Fitting an antibody Fv to an anti-sigma factor antagonist

The site on this anti-sigma factor antagonist from Fusobacteriota posed a problem of mixed chemistry. Its strands and loops set hydrophobic side chains among acids and bases, so a binder had to cover nonpolar surface without stranding nearby charges away from water.

Target: MLEKEIVNNRVIVSIDMDFTIQEARELKREMKIWEAEDIINVVLDMSRVKYIDSSAIGVLVTLLKYTKKQNGSLKLYSVGDDVMRILKLVNLVSFFDITDKLE

Starting Fv: VH: EVQLVESGGGLIQPGGSLRLSCAASGLTLSWYYMHWVRQAPGKGLEWVSVLSLFGKTYYADSVKGRFTISRNNSKNTLYLQMNSLRAEDTAIYYCAREGQISFDSWGQGTLVTVSS VL: DIQMTQSPSSVSASVGDRVTITCRASQGISSYLAWYQQKPGKAPQLLIYAADDLQSGVPPRFSGSGSGTDFTLTITSLQPEDFASYYCQQSRSRSGQTFGGGTKVEIK

In silico complex, binder last:
């Protein structure tokens, strides 16, 4: 189960070291709850993530679409080198707000 | 340069209260998971508490209900309020920043002695 | 709680020696393991995170290995500044973290 914290319209979700199908499924379930609760600003805490797969990439795109639809934001916080390399390989870096700062 | 400086330690009697501070420079505390870790004299390290990015708090069972972690963002300072102190709480208390998975910055520590 | 069994508790060694320190977790922790060095009167300093990733500024004679329950810290050519205590730490969750009992590396 993914750890999450909600403050106002903003949620932060902490992702496990392996961001794979289980984490992707949990995030999809959470998006349904967020839509019902008008949570439009999402921060994924990636500081513990060493590995992502195609399921993770798919849900990241889904999250981006969700937050854009809601006129909110998606931030990928504290992305490590291994994950950054994968995002560069699939040409997705420019689509995400990747940051080490939470403002 | 990241620096964490603890203060507020001292000698206190059992049952007493004490508040530790950890002043940070070179980092914004609210951007990181912040921890307290303690070390009894001549003993190993023991995790005490964590304050999450949005302010949720977690505690070791040994201090739960007696200690409270908090921060003041305008002062960029982390706190540990310690109540109902016991002799086994005697330790050097460190604040630490969680970077990638692990604690990559530590303060120098402040000594708390709980003794009659 | 996840217990970390660290061994040996102490080792006497000479400059140039290879030193191996082990930690075993009571249940699987994936690669959520760190190694710290602590010199007397000083705060711990991070050496290794994520089981095998070397922290910036740490000499390459330090290395970590392992996954799951069994982990090893190796110093391949002990230097005078390496005489210190070493601790492993599991961080499978951000709460409930635990440290090994420590290993004191002493000069023979």

Binding was never measured; all structures and outcomes here were computed predictions. Numbering is sequential along each chain. Binder residues carry VH or VL, and unprefixed residues belong to the target.

At the start, VH L53 and VH F54 covered a patch formed by V7, I12 and L102, while VH W31 lay against the target's C-terminus. Charge pairs joined VH E98 to R48, VL D52 and VL D53 to K50, VL R92 to D16, and VL R94 to D45.

1. The first round combined VH K56H and VL A50Q, and predicted binding suffered. VH K56 had rested against E5, whereas histidine only grazed E3. The glutamine kept alanine's contact with K50 and added a hydrogen bond through its own backbone. This round could not separate the two replacements, and the starting design remained the running best.

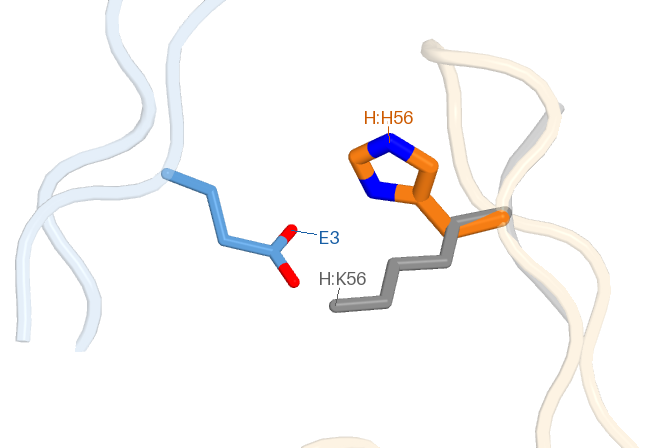
VH K56H near target E3, with the old binder laid onto the new pose, the old side chain gray, the new orange and the target blue. Throughout, dashed lines are the polar contacts of just the one model drawn; a bond that most other predictions lack is treated as absent in the text.

2. With VL A50Q alone, the Fv was predicted to bind more loosely. Glutamine still lay against K50 and bonded to the R48 backbone, but VH Q100 lost a hydrogen bond to S78. The extra bulk may have disturbed the fit elsewhere, and alanine stayed.

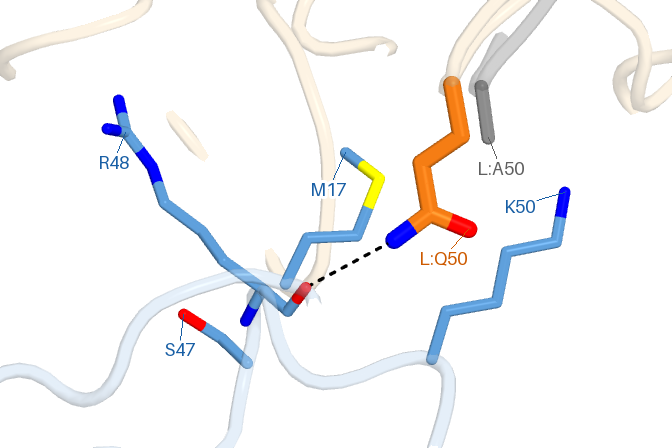
VL A50Q beside target M17, S47, R48 and K50.

3. With VH Q100R present, the modelled hold tightened. Arginine kept glutamine's hydrogen bonds to the S78 side chain and backbone, gave up contact with S47, and added a bond to the V79 backbone and packing on G80. Its reach and multiple donors probably suited this loop's carbonyls. The variant became the running best, despite losses that included the VL R92 salt bridge to D16.

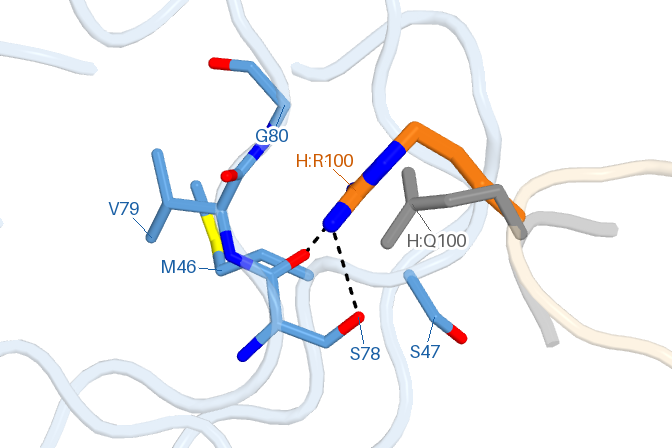
VH Q100R with target S47, S78, V79 and G80.

4. I judged VL Y32V with VL D53W a loser for predicted binding. Tyrosine had bonded to the M17 and D18 backbones and lain against M17 and R48; valine reached only M17. Tryptophan touched K50 but could not reproduce aspartate's salt bridge. Either loss of polar contact could have mattered, and neither replacement was kept.

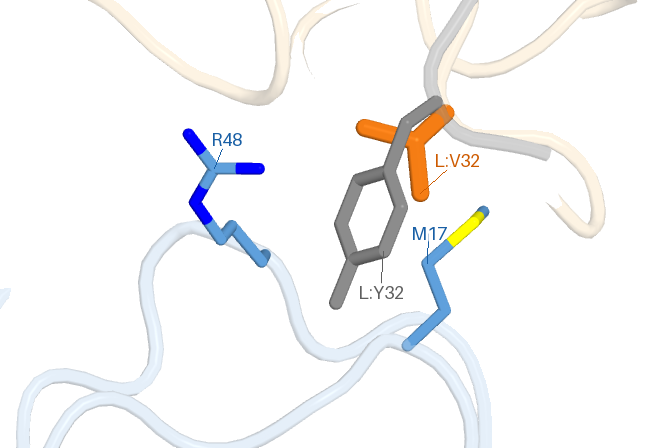
VL Y32V with target M17 and R48, the old binder laid onto the new pose.

5. For VH Y58N with VL S30N, computed affinity increased. The VL serine had only brushed D18, and the longer asparagine hydrogen-bonded to it. VH N58 gave up tyrosine's bond to E3, while nearby VH residues gained contacts with E5, V7 and I12. The benefit could have come from either chain, and both replacements entered the running best.

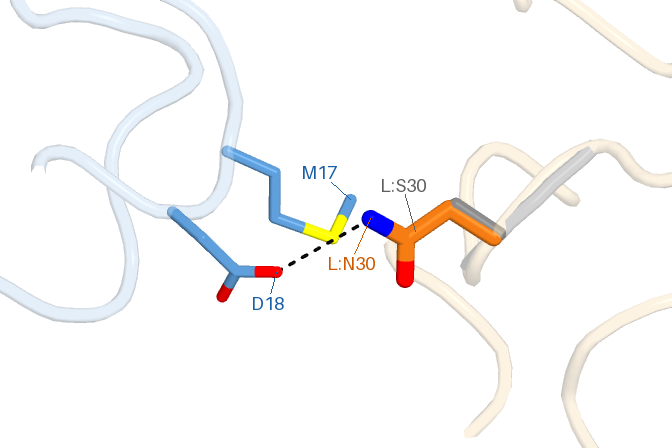
VL S30N with target M17 and D18, the old binder laid onto the new pose.

6. The Fv received VH L53I and VL R92M, and predicted binding was impaired. Leucine had spanned I12, Y77 and L102, but the β-branched isoleucine touched only L102. Methionine preserved the main-chain bond to R48 but lost the D16 salt bridge, which had re-formed in the running best. Both losses were plausible costs, and the pair was dropped.

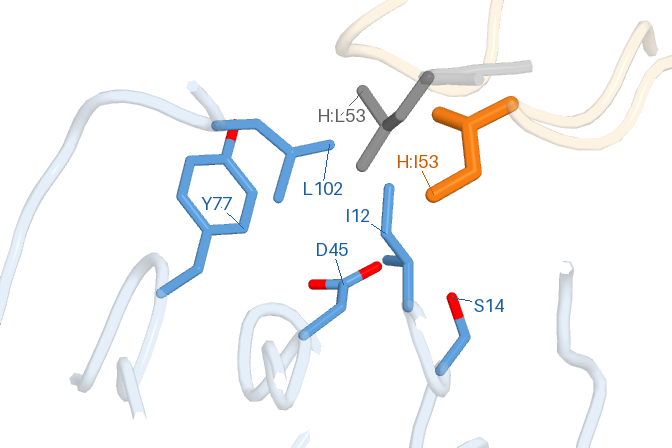
VH L53I facing target I12, Y77 and L102.

7. Once VH W31D and VH L53R were introduced, the modelled Fv bound more loosely. Aspartate touched L102 but lost tryptophan's packing on K101 and the hydrogen bonds to Y77 and L102. Arginine traded leucine's hydrophobic contacts for a salt bridge with D45, which apparently did not repay the combined losses. The running best stood.

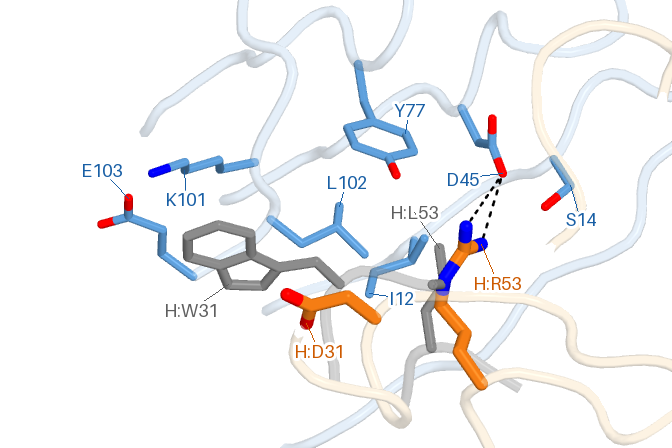
VH W31D and VH L53R with target I12, D45, Y77, K101 and L102.

8. With VH F54K and VL S91G in place, the predicted hold loosened sharply. Phenylalanine had covered E5, V7, R10, V11 and I12; lysine covered less and brought its positive charge near R10. Glycine kept serine's backbone bond to R48. I suspected repulsion, though a more flexible VL loop could also have contributed. Both were discarded.

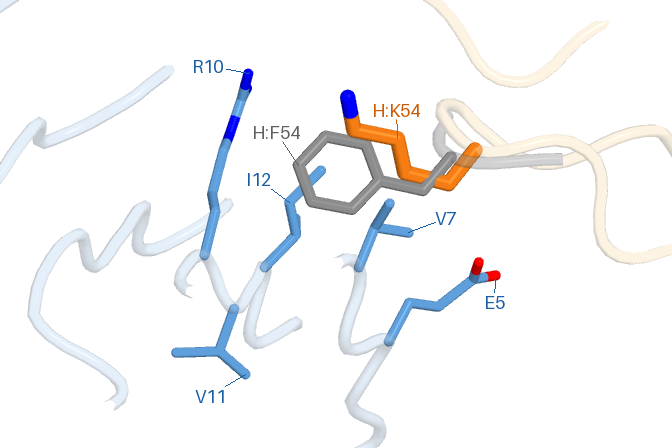
VH F54K against target E5, V7, R10, V11 and I12.

9. I counted VH Y33W with VL S93T as a loss for modelled binding. Tyrosine had skimmed S14 and D45, and tryptophan merely skimmed E3. Threonine lost serine's hydrogen bond to E3, and VL N30 let go of D18. The larger ring seemed to offer nothing in return, and neither replacement went forward.

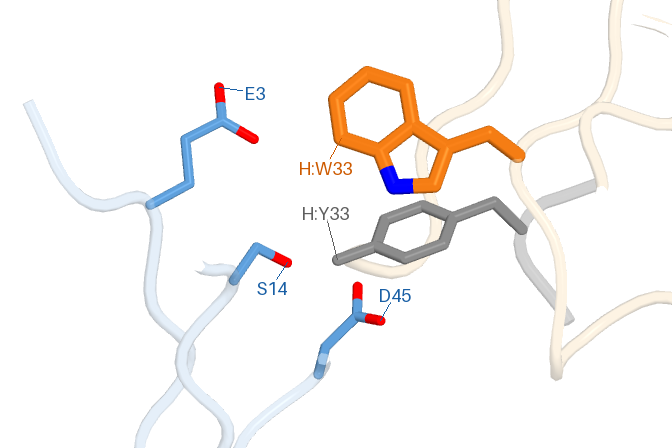
VH Y33W near target E3, S14 and D45.

10. With VH I101Y and VL N30M, expected affinity decreased. Tyrosine extended isoleucine's packing on R48 to include M17 and K50, but methionine lost asparagine's bond to D18, and VL A50 came away from K50. The missing bond or crowding by the ring might have outweighed the added contact. The running best was unchanged.

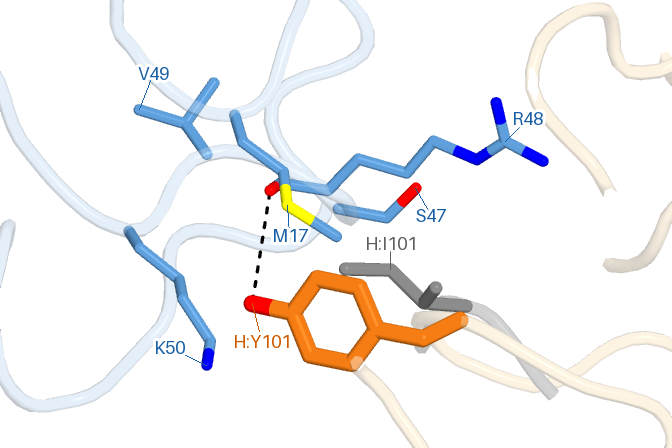
VH I101Y among target M17, R48 and K50.

11. VH L53R was made on its own, and weaker predicted binding followed. Arginine still touched I12, bonded to S14 and paired with D45, but abandoned Y77 and L102. The pose shifted, and VH W31 lost contacts with Y77 and K101. New polar bonds seemed a poor exchange for hydrophobic seating, so leucine stayed.

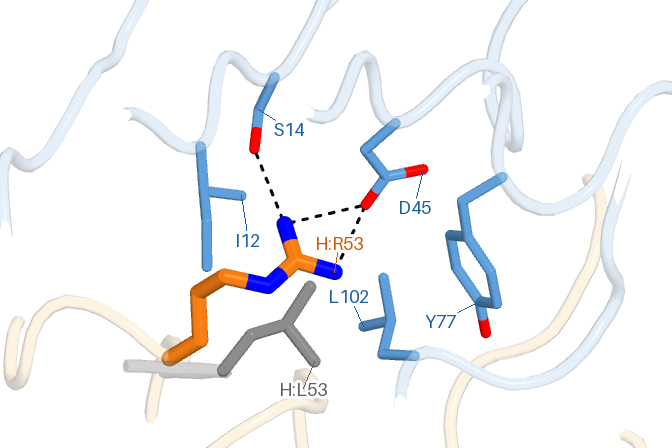
VH L53R with target I12, S14, D45, Y77 and L102.

12. Once VH L53F and VH F54L were introduced, the Fv was predicted to bind more tightly. VH F53 retained I12, Y77 and L102 and also reached D45. VH L54 held E5, V7 and I12, relinquishing R10 and V11. Swapping ring and branched chain may have fitted the patch better while keeping it covered by hydrocarbon. The pair, never tested apart, joined the running best.

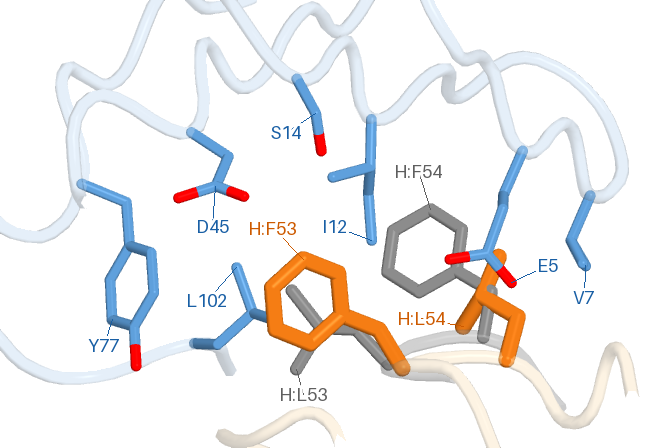
VH L53F and VH F54L with target E5, V7, I12, D45, Y77 and L102.

13. With VL D53N present, the computed hold slackened. Aspartate had formed a salt bridge with K50, which the similarly sized but neutral asparagine hardly touched. That pointed to the charge itself being useful, even with VL D52 next door, and aspartate was retained.

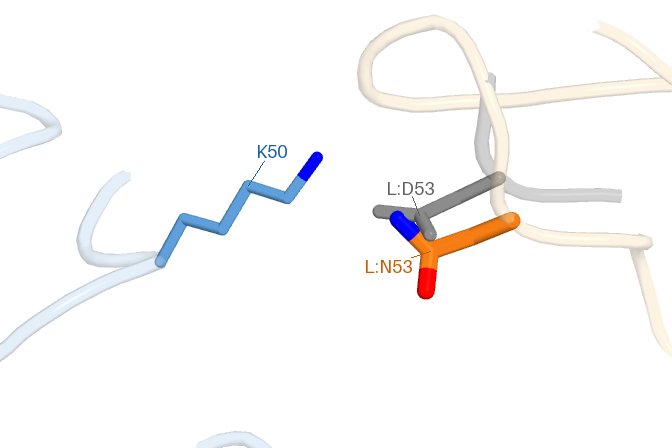
VL D53N beside target K50.

14. I rated VH Y33P a setback for predicted binding. Tyrosine had made only glancing contact with E5 and S14, and proline made none that lasted. Hydrogen bonds elsewhere were both gained and lost, so the contacts gave no clear explanation; proline may have strained the loop. It was not kept.

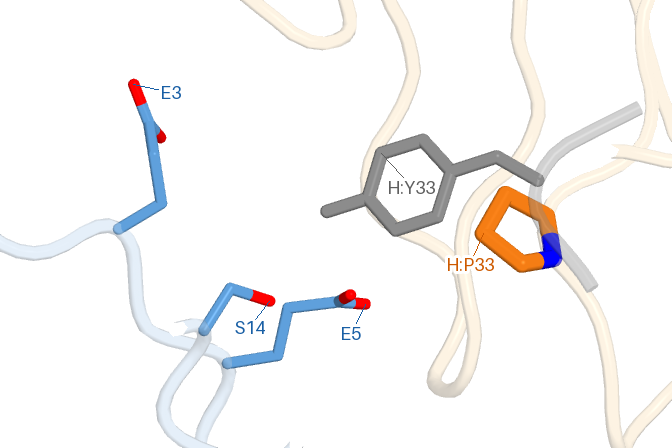
VH Y33P near target E3, E5 and S14.

15. For VH Y33F with VL R94K, predicted affinity fell steeply, and no reliable pose emerged. The tyrosine had scarcely touched the target, whereas the arginine had paired with D45, bonded to S47 and lain against R48 despite their like charges. Lysine perhaps could not replace that flat, multiply bonding guanidinium, although the replacements were not separated. Both were rejected.

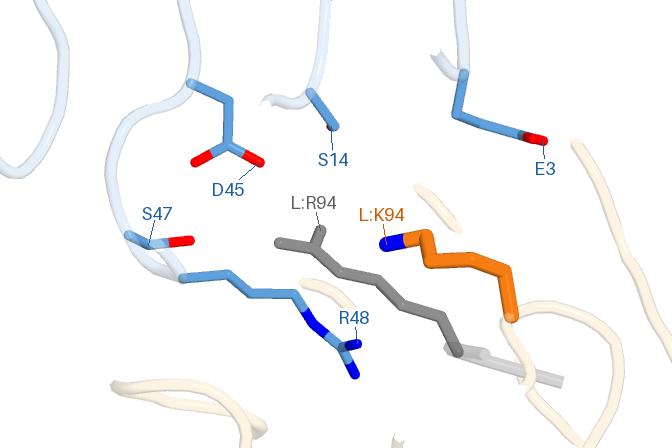
VL R94K with target D45, S47 and R48, the variant laid onto the earlier design's pose.

16. The Fv took VH L54H and VH I101N, and modelled binding was severely impaired. Leucine had covered E5, V7 and I12, and isoleucine M17 and R48. The variant could not be placed with confidence, leaving its contacts unknown, but polar groups plausibly suited these packing sites poorly. The running best stood.

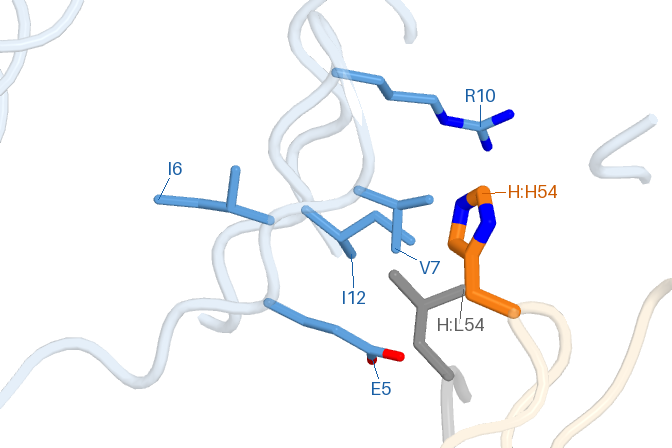
VH L54H near target E5, V7, R10 and I12.

17. Once VH R100V and VH I101N were introduced, the Fv was predicted to bind far more loosely, again without a trustworthy pose. Valine could not supply arginine's bonds to S78 and V79, and asparagine replaced the hydrocarbon that had met M17 and R48. VH I101N thus featured in two large losses but was never tested alone. Neither replacement was kept.

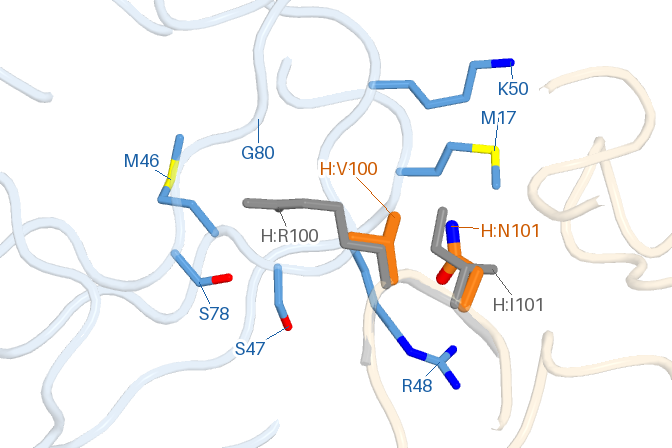
VH R100V and VH I101N with target M17, R48, S78 and G80, the variant laid onto the earlier design's pose.

The overall best came from round 12 and carried VH L53F, VH F54L, VH Y58N, VH Q100R and VL S30N. It was predicted to bind far better than the start, with a confidently modelled interface.

Final Fv: VH: EVQLVESGGGLIQPGGSLRLSCAASGLTLSWYYMHWVRQAPGKGLEWVSVLSFLGKTNYADSVKGRFTISRNNSKNTLYLQMNSLRAEDTAIYYCAREGRISFDSWGQGTLVTVSS VL: DIQMTQSPSSVSASVGDRVTITCRASQGINSYLAWYQQKPGKAPQLLIYAADDLQSGVPPRFSGSGSGTDFTLTITSLQPEDFASYYCQQSRSRSGQTFGGGTKVEIK

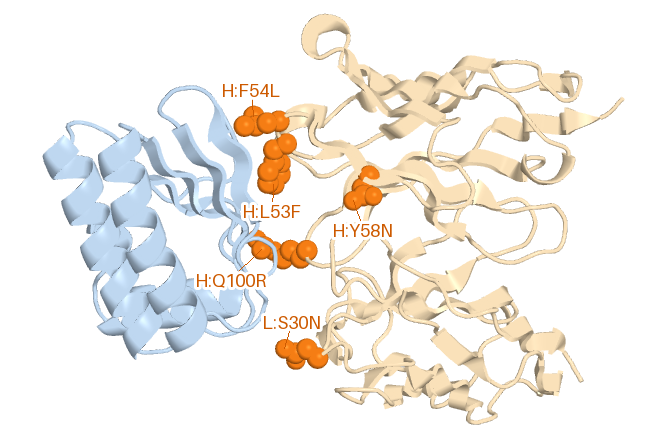
The final complex, with the target pale blue, the binder pale orange and side chains that differ from the start as orange spheres.

The predictions favored hydrophobic cover over V7, I12, Y77 and L102, best supplied by VH F53 and VH L54 together, with VH W31 alongside. They also favored a long hydrogen-bond donor, VH R100, at S78 and V79, and a negative charge, VL D53, at K50; single replacements supported both. Paired replacements suggested, less firmly, keeping VH I101 and VL Y32 against M17 and R48, the VL N30 amide at D18, and arginines VL R92 and VL R94 at D16 and D45. The salt bridges from VH E98 and VL D52 went untested.

The predictions disfavored arginine at VH 53, glutamine in place of the small VL A50 and proline at VH 33, and probably also charged or polar side chains at VH 54 and VH 101. An added hydrogen bond or salt bridge was no assurance of better predicted binding when it cost existing packing or polar partners.